A helical minibinder against a Syntrophomonadaceae phosphoesterase

The surface that the binder covered on this phosphoesterase, from a Syntrophomonadaceae bacterium, was made mostly of loops. It offered histidine and phenylalanine rings, exposed backbone and several positively charged side chains. The 72-residue minibinder met it with its second and third helices. Every structure and binding outcome described here was computed, and none was measured.

Target sequence: MRILVLGDTHGRISIVTKVLQQQRFDYMLFTGDFIADAVKISAKLGVKYKGVRGNCDPKTGEEEQIIELDGKRFYIIHGHQYAVKKGYSLLSRRGREVNADAVVCGHTHVSYCKQIDGMWLINPGSPSFPRRSASSYAIVETNGGAIYPNIIEF

Starting binder sequence: QLRLPPLDSSASLAEREAVLRENLARMRAAGVELSEDQIEHAREYVREGSGGAEELLESYIENHKLYVEASQ

The predicted pose of the binder on its target:
């Protein structure tokens, strides 16, 4: 399974959709800011998605979601709720509380991808408004009951 | 159309913050009210000096127009 992970587009999607337009994805996870961008990206790429609202989104919709993909539990949250700009310890604890195989977040506009005590923590960064990093997104591949996340810079 | 003057990347932090405040006031006067989180996001770009605050605000102006249209 090939899963696209995006977030923190803040209304600018044209460059990232051009970069991705010749790729195929089975699913998209969208981490917020702006959840309305996920609708447009989904339509342009022909990919279904689950998304959460970020702190800059209207106060409607889900703040967090859990989805099973290829037998793995993905916990999706923007991350401002757990102060991810100050580090990932609080969010990692939440991920373990909900038995996540992978935690997918955003908010920082800085990519991050590490496995912590058997659980992946993935932040795709921002394709549109990066901070201290290149423009980025993430691709998560699932195969044989394993998760293979990668940050892609462009 | 609402236009925002570009931020001078060589300006002091105080000057950049003053331009941001002026831009936010112009947006309010034009009926574009940002959330406190959106405003703080723009302030973070100004503090870092990385550039892009005006492009972020322009994206928020454009998104505000689409949100109003979708709500009608």

At the start, the binder's second helix ran from target N55 and C56, past H10 and H109, to the basic group of K85, R131 and R132. Its third helix lay across target H10, R12, F34, P58 and F129. Each step mutated the best design so far, called the reference, and was compared with it.

Under Q38F, in the second helix, predicted binding was worse. Binder Q38 had rested against target C56 and hydrogen-bonded to its backbone, whereas the phenylalanine found no lasting partner. The binder shifted, gaining some contacts but losing those of its D37 with target N55 and its H41 with target H10 and H109. The rigid ring probably fitted poorly here.

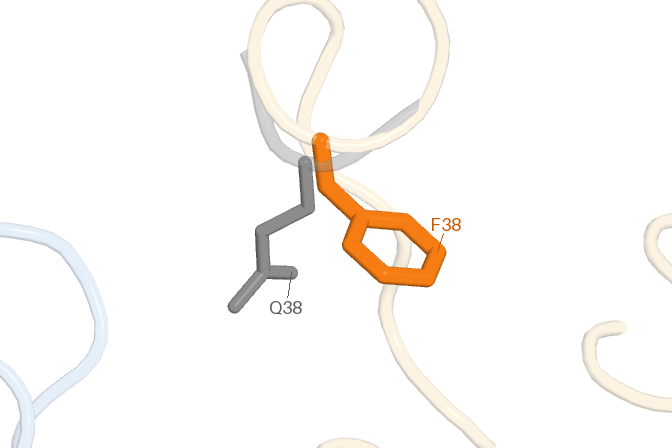
Q38F, with the old binder laid onto the new pose and no target residue near enough to draw; in close-ups the old side chain is gray, the new one orange and target residues blue. Throughout, dashed lines are the polar contacts of just the one model drawn; only those that persist from model to model count as bonds in the text.

Once S59Q was introduced in the third helix, the design became a far weaker binder in the prediction. The serine had hydrogen-bonded to the backbone of target H10 and sat against R12. The variant could not be placed reliably, so its contacts were unknown, but a serine so close to the target's backbone may have left no room for glutamine.

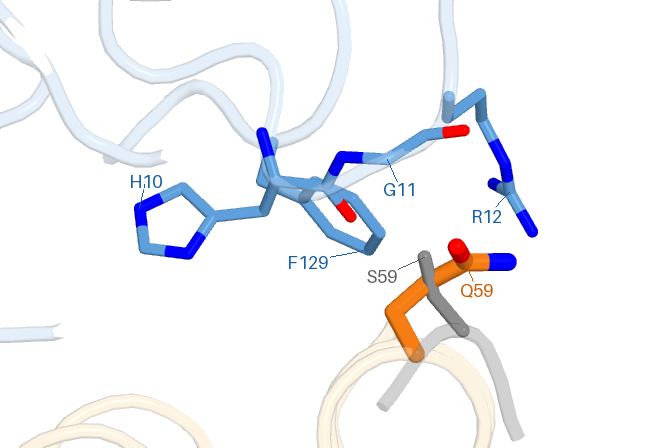
S59Q beside target H10, G11, R12 and F129.

Predicted affinity following D37V, H41W and S59T turned out much lower. Binder D37 had touched target N55, H41 had engaged H10 and H109, and S59 had bonded to the H10 backbone. No dependable binding arrangement emerged. The mutations added branching or bulk at three contact positions, and none could be blamed individually.

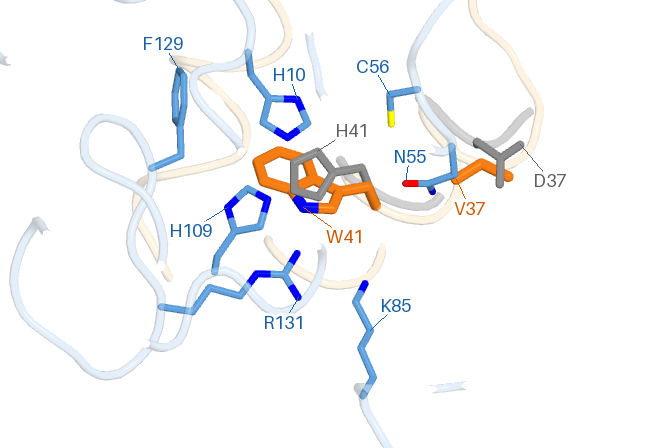
H41W and D37V laid onto the earlier design's pose, with target H10, N55, C56, K85, H109, F129 and R131.

Q38M seemed not to matter for predicted binding, and the starting design remained the reference. Methionine gave up the hydrogen bond to target C56 but stayed against that residue and also reached F34. The bond was therefore dispensable in the model, perhaps because a flexible chain of similar shape could compensate through packing.

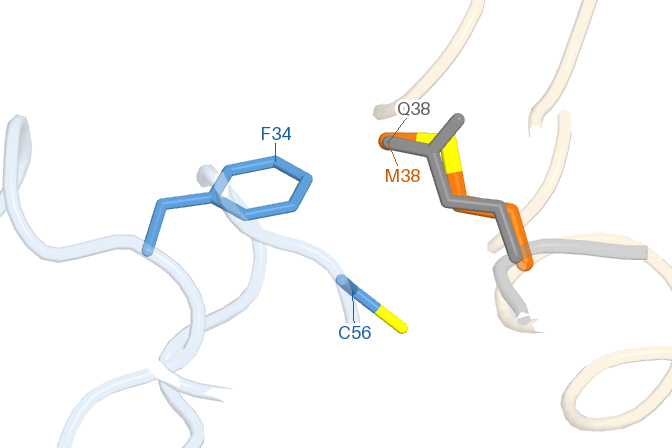
Q38M beside target F34 and C56.

Under D37L, modelled binding was far worse. The aspartate had lain against target N55, and with leucine the complex had no trustworthy pose. A larger, nonpolar side chain may have been hard to accommodate beside that polar residue, although no new contacts were available to confirm this.

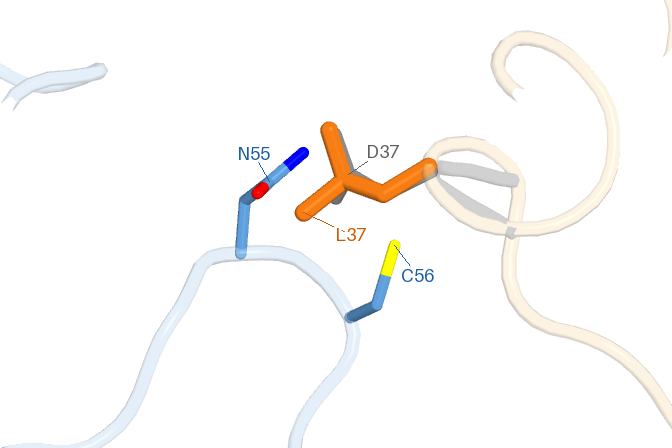
D37L laid onto the earlier design's pose, with target N55 and C56.

With H41E introduced, the design was predicted to bind more tightly, and it became the reference. Like the histidine, the glutamate lay against target H10 and hydrogen-bonded to H109, but it also formed salt bridges with K85 and R131. A negative charge plausibly suited those basic neighbours, though the gain could also have come from removing a poorly suited histidine ring.

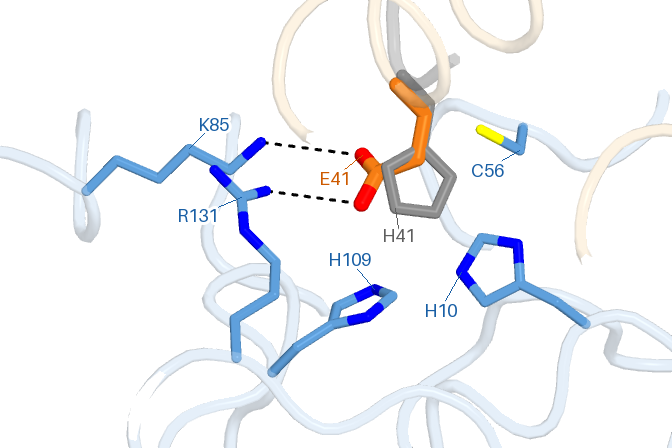
H41E among target H10, C56, K85, H109 and R131.

Computed affinity following S9P was essentially unchanged, and the mutation was not kept. The position lay in a binder loop, where neither serine nor proline made a persistent contact with the target.

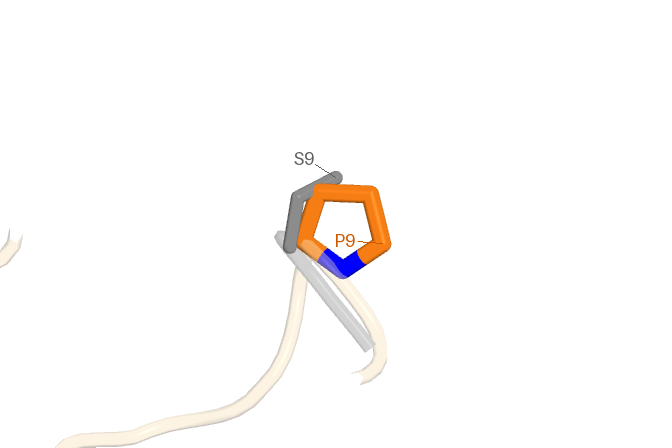
S9P, with no target residue close enough to be drawn.

N63Y appeared to help predicted binding and joined H41E in the reference. This third-helix position rested on target F34 both before and after, so no new partner explained the gain. A reasonable inference was that an aromatic ring covered the phenylalanine better than a small polar amide had.

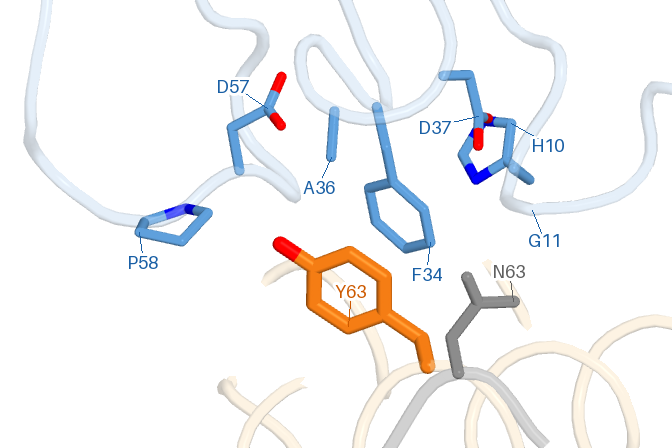
N63Y near the target's H10, G11, F34, A36, D37, D57 and P58.

Under E44H, E48K and L56F together, binding was predicted to be far worse. Binder E44 had formed salt bridges with target K85 and R131, E48 had done so with R131 and R132, and L56 had nestled against H10 and F129. The variant gave no reliable pose. Removing two acids and placing a lysine opposite arginines was a likely cause, but the larger ring at 56 could also have contributed.

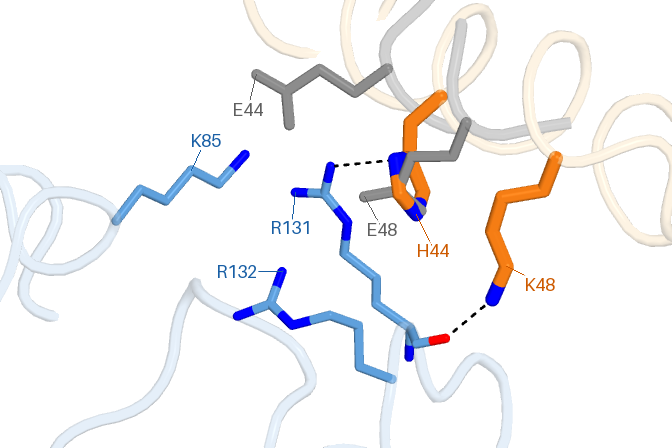
E44H and E48K facing target K85, R131 and R132.

Once E48D was introduced, the binder was modelled as neither tighter nor weaker, so the glutamate stayed. Aspartate preserved the salt bridges to target R131 and R132 and also packed against R131. Charge apparently mattered more than reach, perhaps because the long arginine side chains could adjust.

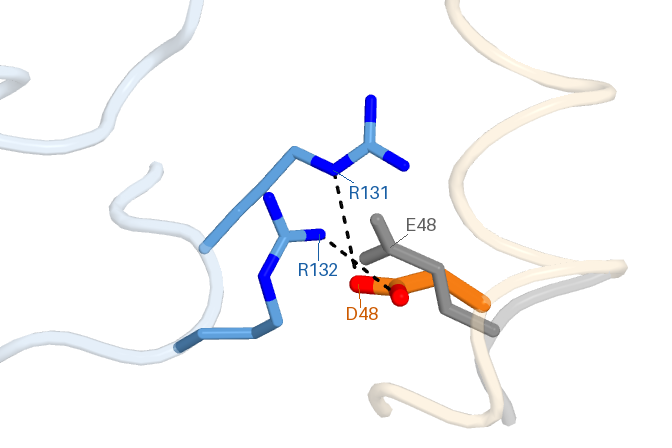
E48D facing target R131 and R132.

Predicted affinity following Y45L came out about the same, leaving the reference in place. The tyrosine, in the second helix, had hydrogen-bonded to target H109 and the F129 backbone while lying against F129 and R131. Leucine kept only the R131 contact, and binder D37 lost a contact it had by then with target C56. That these losses cost so little suggested that the tyrosine's hydrogen bonds were not essential.

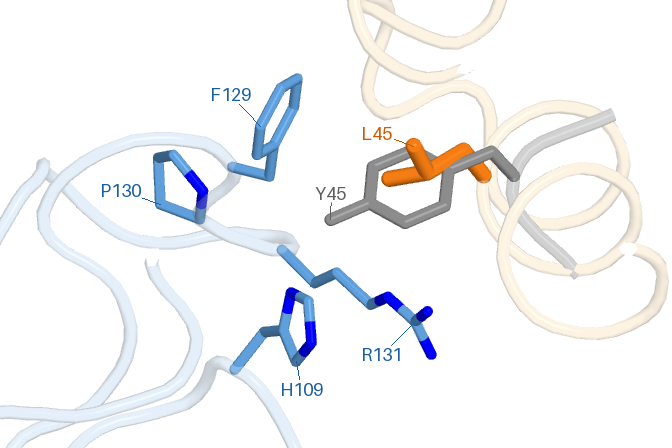
Y45L beside target H109, F129, P130 and R131.

H64F seemed to make no difference to computed binding and was dropped. Although it was next in sequence to binder Y63, neither side chain at 64 held a contact with the target. Neighbouring positions on a helix point in different directions, so the new ring probably had nothing to cover.

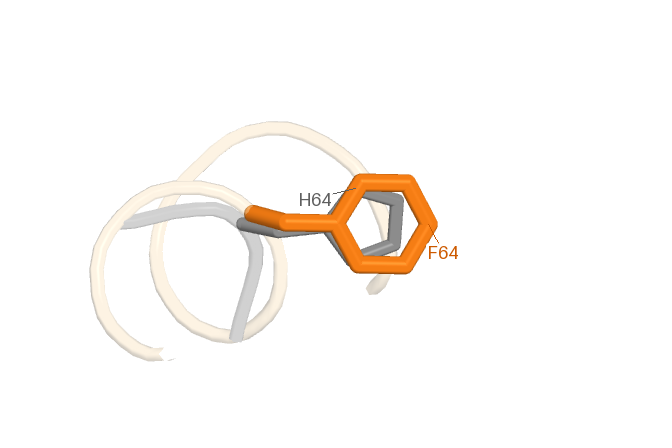
H64F, with no target residue within drawing range.

Under E44Y, E55D and S59G, expected binding was much worse. Tyrosine at 44 still lay on target R131 but lost the salt bridges to it and K85. Glycine at 59 only grazed the target, where serine had hydrogen-bonded to R12 and the H10 backbone. Aspartate at 55 kept the F129 contact and added a salt bridge and a backbone hydrogen bond with R12. Elsewhere, binder Y63 reached target A36 and P58, while binder E48 lost its bridge to R131 and D37 its contact with C56. The polar losses probably outweighed the gains, though the three effects could not be separated.

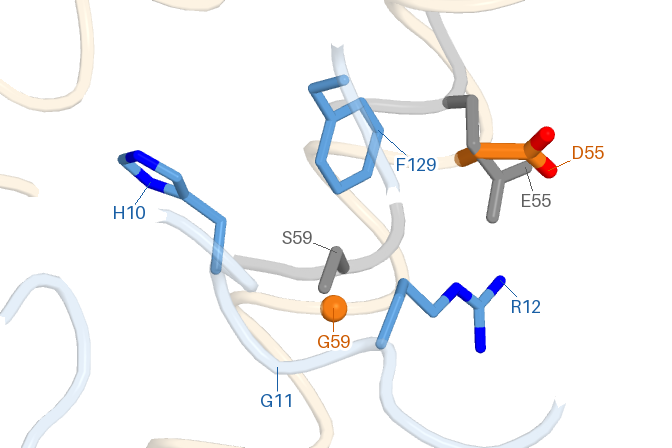
S59G and E55D beside target H10, G11, R12 and F129.

After E41I was introduced, the design was predicted to bind about as tightly as before, and E41 was retained. Isoleucine gave up the glutamate's contacts with target H10, K85, H109 and R131 and settled against C56, which binder D37 no longer touched. The salt bridges were thus not required. Nonpolar packing may have replaced them, or the benefit of H41E may have lain partly in removing histidine.

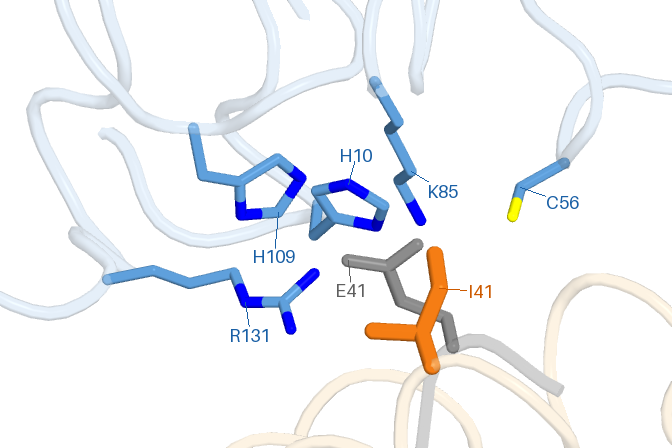
E41I among target H10, C56, K85, H109 and R131.

Modelled affinity following Q38L turned out far lower. Leucine still touched target C56 but could not hydrogen-bond to its backbone. Binder E41 lost target H10 and K85, and binder D37 lost C56, while binder E48, Y60 and Y63 gained packing on target R132, C56 and A36, respectively. Because methionine had lacked the same bond without penalty, albeit in an earlier reference, shape was the likelier explanation. Unbranched chains were tolerated here, whereas a branch or a ring seemed to unsettle the second helix.

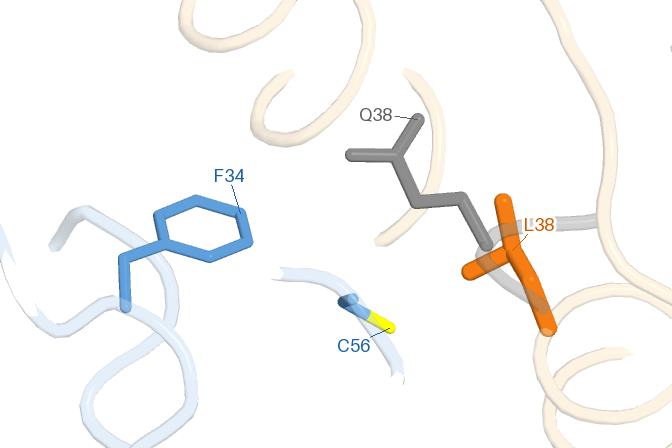
Q38L beside target F34 and C56.

E48R looked harmful to predicted binding. The salt bridges to target R131 and R132 disappeared, and the new arginine merely brushed R131. Set beside the neutral result for aspartate, this pointed to a preference for negative charge opposite the two arginines.

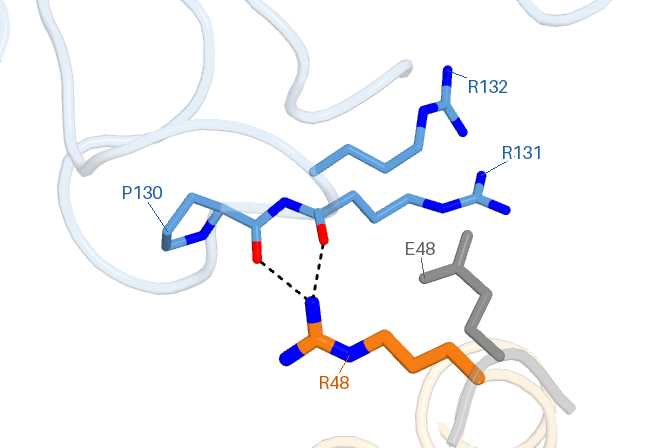
E48R near target P130, R131 and R132.

Under D37A, Y45F and E58D, predicted binding was better, and all three entered the reference. Alanine at 37 kept the contacts with target N55 and C56 using a smaller, uncharged side chain. Phenylalanine at 45 lost the tyrosine's hydrogen bonds but lay against target H109, F129 and R131, consistent with the tolerance of leucine there. Binder position 58 hardly reached target R12 with either acid. Shedding polar groups that are costly to bury may have helped, but no step isolated any of these mutations.

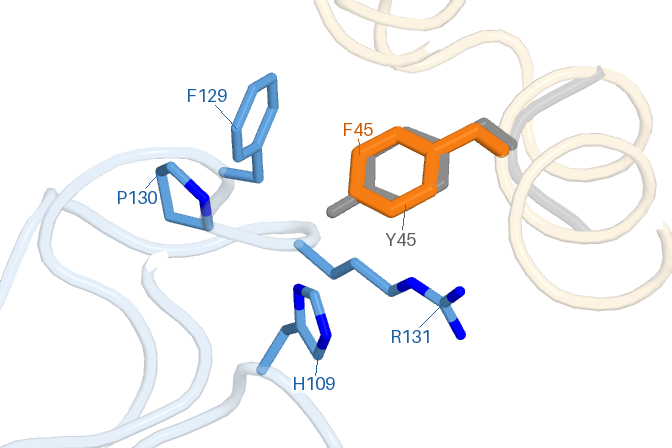
Y45F beside target H109, F129, P130 and R131.

That design was the best overall, carrying D37A, H41E, Y45F, E58D and N63Y. It was predicted to bind far better than the start, with a confidently modelled interface.

Final binder sequence: QLRLPPLDSSASLAEREAVLRENLARMRAAGVELSEAQIEEAREFVREGSGGAEELLDSYIEYHKLYVEASQ

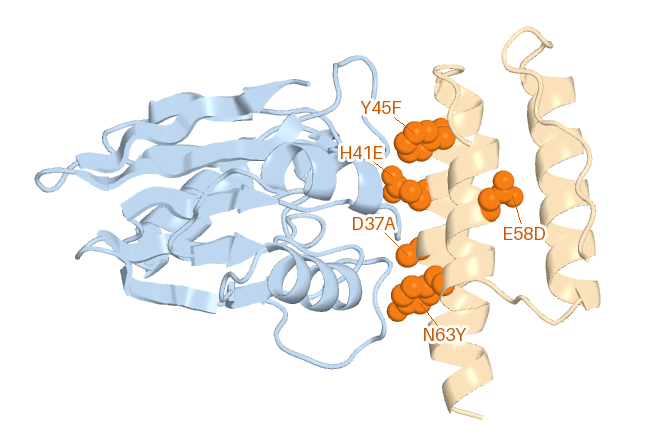
The whole final complex, with the target pale blue, the binder pale orange and side chains that differ from the start as orange spheres.

Against this target, the predictions favored acids facing K85, R131 and R132. Glutamate or aspartate served at binder 48, and E44 bridged the same patch, although it was only ever changed alongside other positions. Glutamate at binder 41 did better than histidine, with isoleucine a comparable alternative. The predictions also favored tyrosine at binder 63 over target F34 and accepted nonpolar packing at binder 45, where the best design had phenylalanine. Binder L56 and Y60 covered target H10, F129 and F34, E55 and E62 paired with target R12, and Y67 reached target A36 and K40, but none of these was tested alone.

Elsewhere, fit appeared to matter most. The predictions favored keeping serine at binder 59 against the target H10 backbone, a small residue at binder 37 beside target N55, and glutamine or methionine at binder 38 beside target C56. They argued against glutamine at 59, leucine at 37, leucine or phenylalanine at 38, and a positive charge at 48.